The target was a reverse transcriptase zinc-binding domain-containing protein from Helianthus annuus, or possibly one domain of it: MLNLEIESINGMSIGFSPIRRGVPFSDCLCSRCGMGAEDPDHIFIGCLWARSIWWSILVWMRISFPVDIVNINELMVYIHKQPGSSRWKRVVYTVALATIWRLWNARNEMIFNGRFIPVSSTVDLIKEDAFLWLNNRSNIKSLSWENWGMFDISCLM

The starting design was a 92-residue minibinder: MRRRRRRRRRRRRRRRRRRRLRRQMRQFFALIKILYKFAEDEDDFEDFFEEMLKQLFKMAFGDDDDDEDLYKEYKKQFKKLMKELKKQKKKK

The site was largely helical. Target F44, M76, Y93, L97, I100, W101 and W104 formed a hydrophobic surface, with R107, N108 and F112 toward one end and R90, W133 and R137 toward the other. The binder laid its first two helices across it. All structures and outcomes described here were computed, and none was tested in the laboratory.

## Mutant 1: M59→I

With M59→I, predicted affinity increased. In the binder's second helix, methionine had packed against target N108, E109 and F112. Isoleucine kept these partners, reached N105 and added a backbone hydrogen bond with N113, although binder L31 lost contact with target I100. The shorter, branched side chain may have seated this end of the helix more snugly. This mutant became the running best.

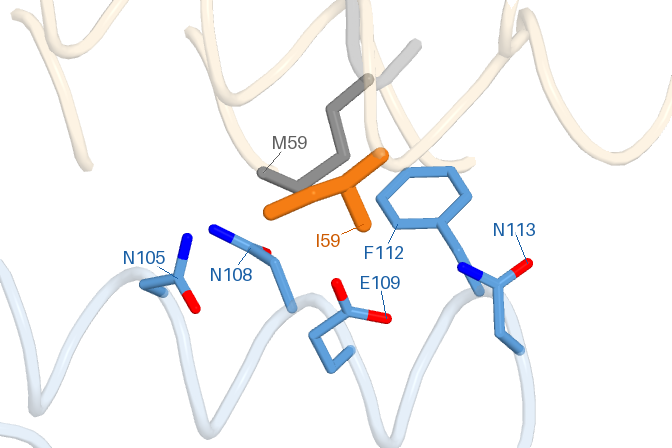
M59→I beside target N105, N108, E109, F112 and N113, with the old side chain gray, the new one orange and target residues blue. Throughout, dashed lines are the polar contacts of just the one model drawn; some don't hold up in repeat predictions, and the text doesn't count them.

## Mutant 2: Q24→V/E40→I/D44→E

Q24→V/E40→I/D44→E left predicted binding about the same. In the first helix, V24 gave up glutamine's hydrogen bond to target R107 and packed on W104 as well as F112. In the loop, I40 traded a salt bridge with target R90 for packing on Y93, while E44 switched its salt bridge from target R137 to R90. Losses and gains may have cancelled, and the edits were not kept.

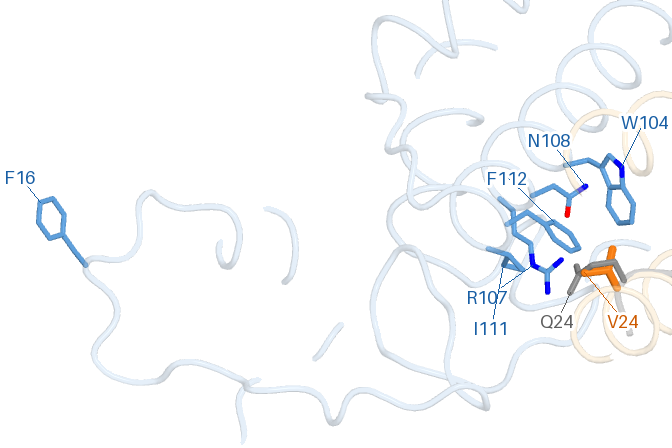
Q24→V with target W104, R107, N108, I111 and F112.

## Mutant 3: A39→S

The modelled interface was essentially unchanged by A39→S. Alanine and serine alike only grazed target Y93 from the binder's loop, and the added hydroxyl found no partner. Binder L31 regained its contact with target I100, without evident benefit. Alanine stayed.

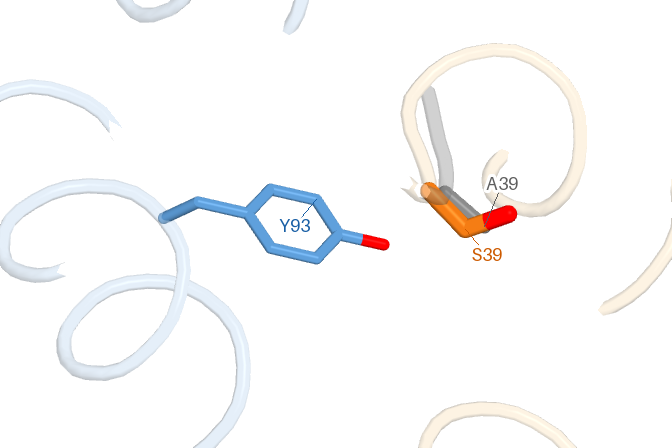
A39→S next to target Y93.

## Mutant 4: R19→K/A39→M/E51→V

R19→K/A39→M/E51→V came out level in the prediction. Neither residue at binder position 19 held a contact, and M39, despite its length, merely brushed target Y93. In the second helix, E51 had packed on target W101, which the shorter valine scarcely reached. That contact seemed dispensable in this combination, and the running best stood.

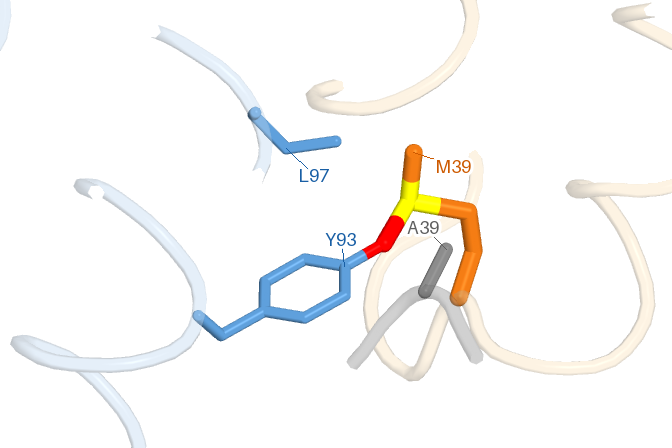
A39→M near target Y93 and L97.

## Mutant 5: R19→A

R19→A was computed to be neutral. Neither arginine nor alanine engaged the target steadily from this spot in the first helix, so removing the charge broke no lasting interaction. The edit was set aside.

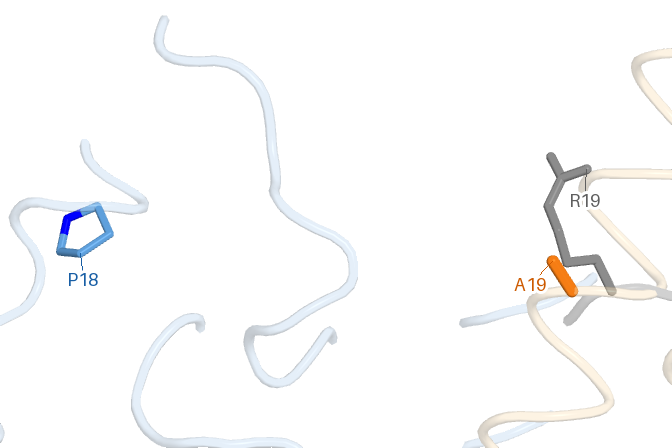
R19→A with target P18.

## Mutant 6: R20→I/Q27→E/L81→F

Predicted binding was stronger with R20→I/Q27→E/L81→F. Binder Q27 had hydrogen-bonded to the backbone of target E38 and packed on I43, whereas E27 formed a salt bridge with R107. Binder I20 kept arginine's packing on target F112 but not on I111. Position 81, in the third helix, had no steady contact before or after.

The binder also shifted, gaining a hydrogen bond from its Q24 to target N108, packing from its L31 to I100, and a backbone hydrogen bond between its L35 and Y93. Pairing an acid with target R107 while removing a nearby positive charge was a plausible source of the gain, but no edit was tested alone. All three entered the running best.

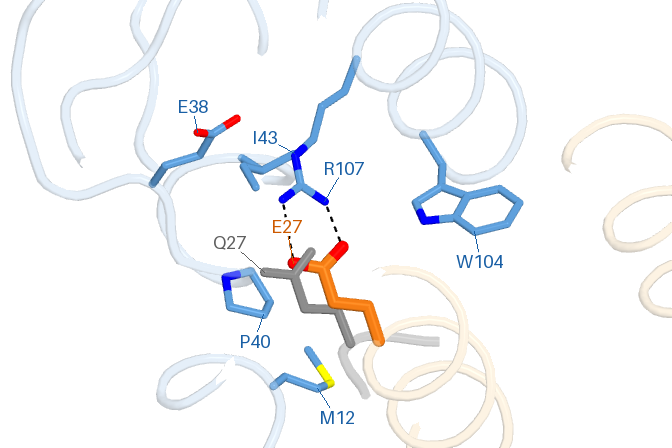
Q27→E among target E38, P40, I43, W104 and R107.

## Mutant 7: R4→L

Predicted affinity held steady with R4→L. Near the binder's arginine-rich N terminus, neither side chain made a lasting contact, so the added hydrophobic surface had nothing on the target to pack against. Arginine was retained.

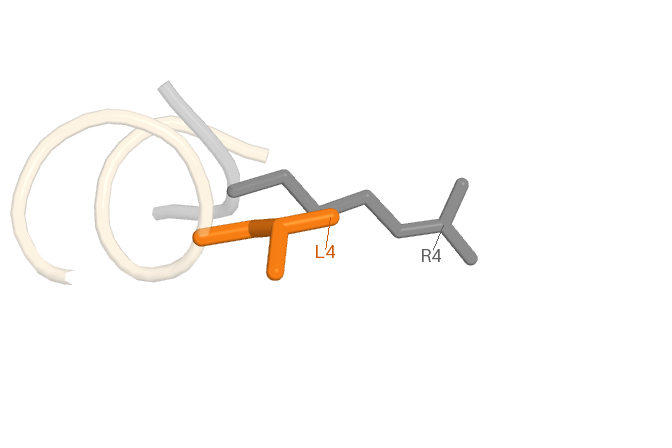
R4→L, with the old binder laid onto the new pose and no target residue near enough to draw.

## Mutant 8: L56→S

The modelled interface improved with L56→S. Leucine in the second helix had packed on target N108, whereas serine hydrogen-bonded to W104. The binder moved, bringing its L31 onto target I72 and its F49 onto L97. In exchange, binder R17 lost a hydrogen bond to target N113, and binder Q24 and Q55 left F112 and W101, respectively.

Tryptophan offers a ring NH as well as a nonpolar face, so a small hydroxyl can suit its edge. Reduced bulk may also have let the helices settle against the hydrophobic surface. S56 was carried forward in the running best.

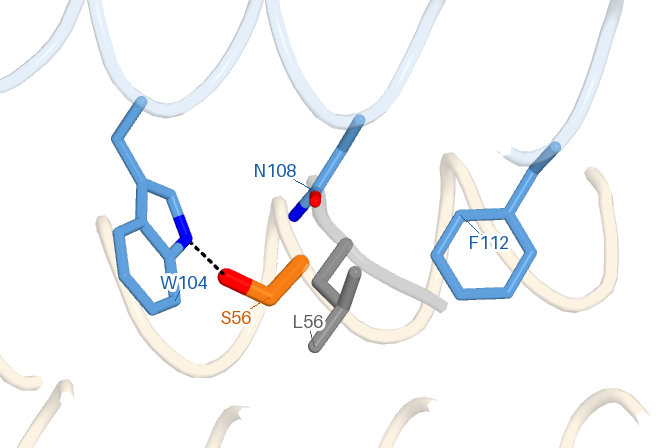
L56→S with target W104, N108 and F112.

## Mutant 9: R23→K

R23→K made no appreciable difference to predicted binding. By now, R23 in the first helix only skimmed target M12 and D27, and lysine held no steady contact. Elsewhere, binder E27 approached the like-charged target E38 and binder L35 left I100, with no clear penalty. The edit was dropped.

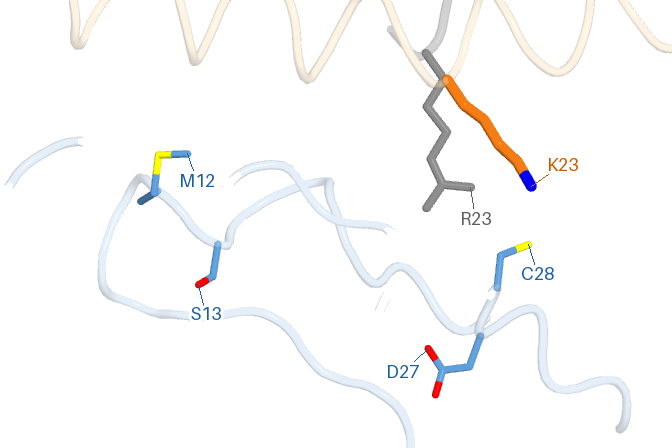
R23→K near target M12, S13, D27 and C28.

## Mutant 10: R23→A

R23→A finished even with the running best in the prediction. Alanine gave up both the charge and the faint contacts with target M12 and D27, suggesting that arginine contributed little there. It was not adopted.

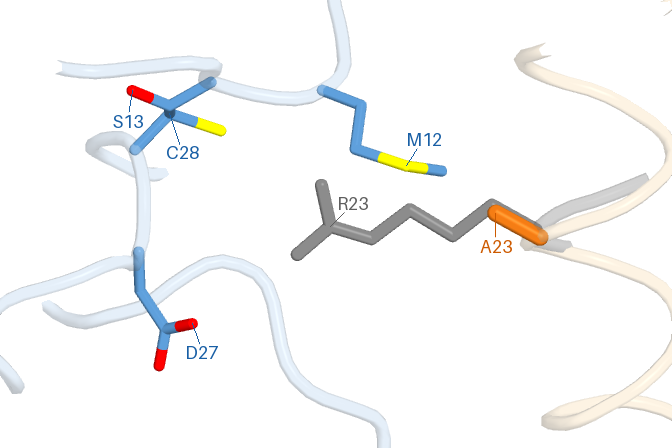
R23→A alongside target M12, S13, D27 and C28.

## Mutant 11: R23→F

The computed effect of R23→F was negligible. The ring lightly touched target R107 instead of M12 and D27, and the binder shifted so that its Q24 packed on F112 again. Phenylalanine apparently found no pocket to fill, and R23 remained.

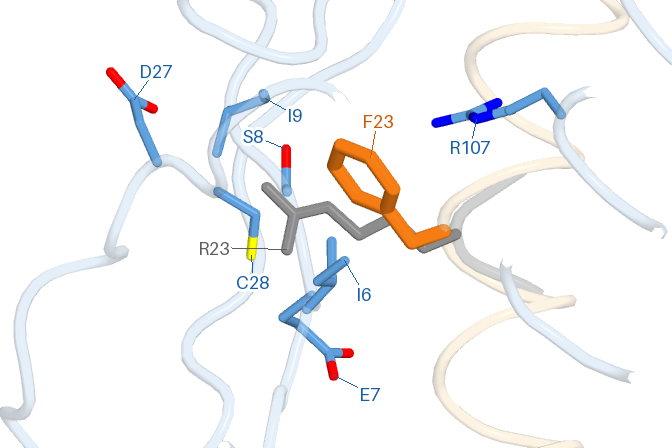
R23→F with target I9, D27, C28 and R107.

## Mutant 12: I34→V/D44→E/S56→G

Predicted affinity decreased with I34→V/D44→E/S56→G. Binder V34 kept isoleucine's contact with target N73 and added I72. Binder D44 had packed on and hydrogen-bonded to target W133 and paired with R137, but E44 exchanged all this for a salt bridge with R90. Glycine at position 56 could not make serine's hydrogen bond to target W104. Binder Q24 and E27 also left W104, and L31 left I72, although Q55 regained W101.

A looser hold on target W104, together with glycine's poor helix-forming tendency, could explain the decline, but the edits were not separated. All were discarded.

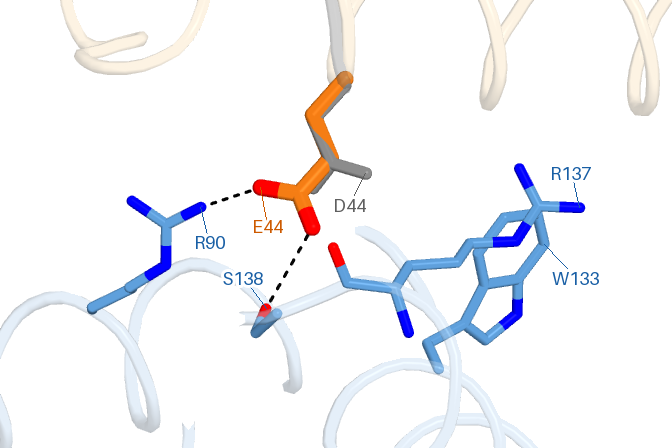
D44→E among target R90, W133, R137 and S138.

## Mutant 13: Q24→Y

With Q24→Y, predicted binding was neither stronger nor weaker. Glutamine had packed on target W104 and R107 and hydrogen-bonded to N108. Tyrosine packed on all of these plus I111 and F112, and hydrogen-bonded to E38 and R107. Meanwhile, binder L21 gained target F112, but binder L35 lost I100 and D47 lost W133. Those losses may have offset the richer local contacts, and Q24 stayed.

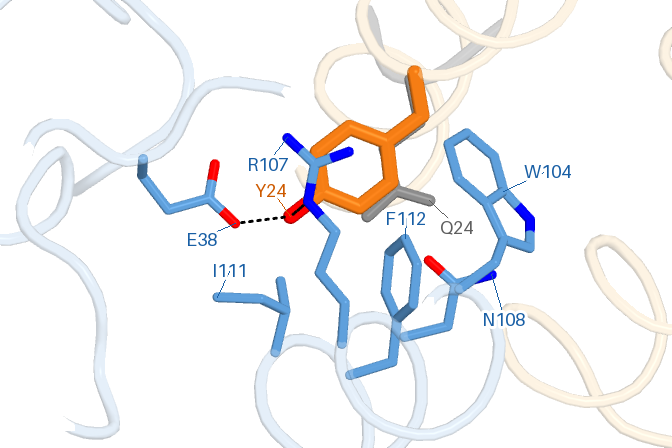
Q24→Y surrounded by target E38, W104, R107, N108, I111 and F112.

## Mutant 14: D44→E/D47→I/F48→Y

The modelled interface neither improved nor deteriorated with D44→E/D47→I/F48→Y, all in the second helix. E44 left target W133 but formed salt bridges with both R90 and R137. I47 lost aspartate's packing on target W133 and R137 and its salt bridge with the latter. Y48 kept target L97 and W133 but not W101, while binder F45 gained L97.

This region seemed to accept more than one arrangement of acids. The tie also suggested that D44→E alone did not account for mutant 12. The running best was unchanged.

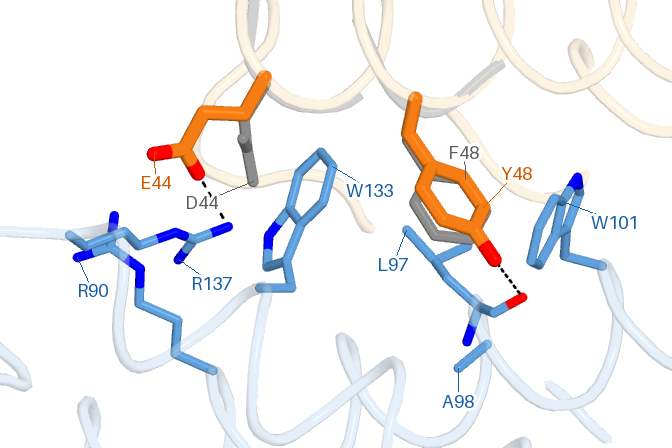
F48→Y and D44→E with target R90, L97, W101, W133 and R137.

## Mutant 15: A60→L

A60→L was computed to be unfavorable. Alanine at the end of the second helix had packed on target F112, and leucine reached N108 as well. However, binder Q24 lost its packing on target W104 and swapped its hydrogen bond from N108 to R107, while binder E27 left P40. New packing of binder M25 on target W104 and F45 on Y93 evidently did not compensate. The larger side chain probably crowded this corner and disturbed the neighboring helix, so alanine was kept.

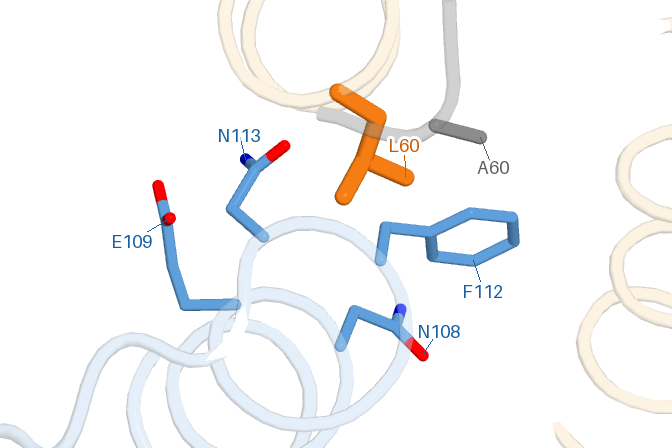
A60→L against target N108, E109, F112 and N113.

## Mutant 16: R17→K

Predicted affinity was much the same after R17→K. From the first helix, arginine had packed on target F112 and hydrogen-bonded to its backbone. Lysine preserved only the packing, which suggested that the hydrogen bond added little. The edit went no further.

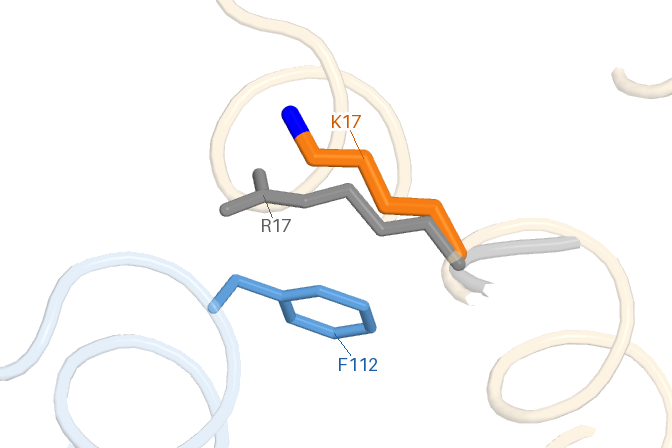
R17→K beside target F112, with the old binder laid onto the new pose.

## Mutant 17: R23→M

R23→M came out neither ahead nor behind in the prediction. The binder shifted, and methionine found no steady contact to replace arginine's glancing ones with target M12 and D27. As with lysine, alanine and phenylalanine, this peripheral position seemed indifferent to its side chain. The running best kept R23.

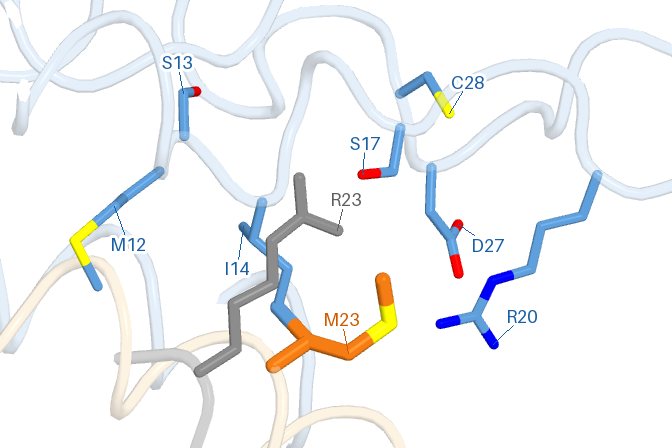
R23→M near target M12, S13, D27 and C28.

## Mutant 18: R17→I/L31→S/I59→F

Predicted binding was far weaker with R17→I/L31→S/I59→F. Binder I17 lost arginine's hydrogen bond and hardly reached target F112. Binder L31 had packed among target F44, I72 and I100, of which serine kept only F44. Binder F59 retained isoleucine's packing partners but lost the backbone hydrogen bond with target N113. Despite some new contacts elsewhere, binder E27 left target P40 and W104, and L35 lost its backbone hydrogen bond with Y93.

Placing a small polar residue in a hydrophobic hollow was a likely cause, and the bulky ring at position 59 may have contributed, but their effects could not be told apart. None of the edits was retained.

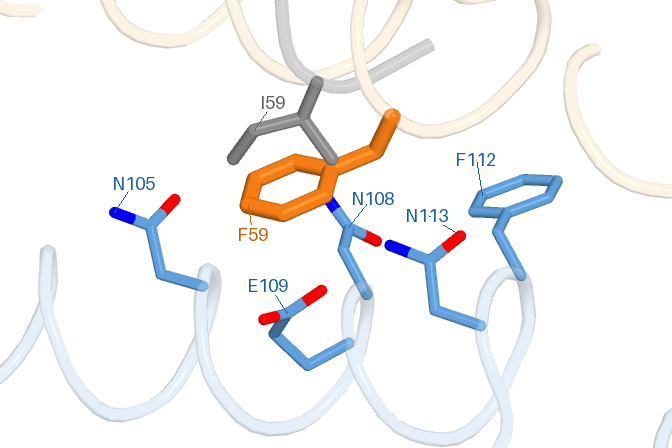
I59→F with target N105, N108, E109, F112 and N113.

## The final design

The best design overall was mutant 8, carrying R20→I/Q27→E/L56→S/M59→I/L81→F. It came out far ahead of the starting design in the prediction, and its interface was modelled with confidence.

Its sequence was: MRRRRRRRRRRRRRRRRRRILRRQMREFFALIKILYKFAEDEDDFEDFFEEMLKQSFKIAFGDDDDDEDLYKEYKKQFKKFMKELKKQKKKK

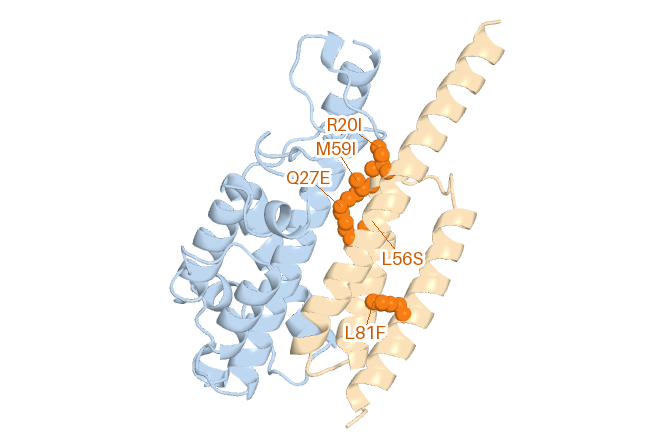
The final complex, with the target pale blue, the binder pale orange and side chains that differ from the start as orange spheres.

## What the target wants from a binder

The predictions favored a hydrophobic center with closely fitted edges. Binder L31 lay on target F44, I72 and I100, while binder F28, L35, F38, F48, F49 and M52 covered the surface from M76 and Y93 to W101 and W104. Most were never varied, so the case for large nonpolar side chains there rested mainly on their contacts.

The clearest computed preferences were for isoleucine over methionine at binder position 59, a small hydroxyl at 56 facing target W104, and alanine over leucine at 60 beside F112. Glutamate at 27, opposite target R107, and isoleucine at 20 were favored as part of a combination. An acid at binder position 44 consistently paired with target R137 or R90, while positions 4, 19, 23, 24 and 39 accepted the substitutions tried without predicted gain.

The predictions argued against extra bulk at binder position 60 and, less certainly because other edits accompanied them, against serine at 31, glycine at 56 and phenylalanine at 59. They favored edits that preserved the seating of both helices over those that simply gave one side chain more to touch.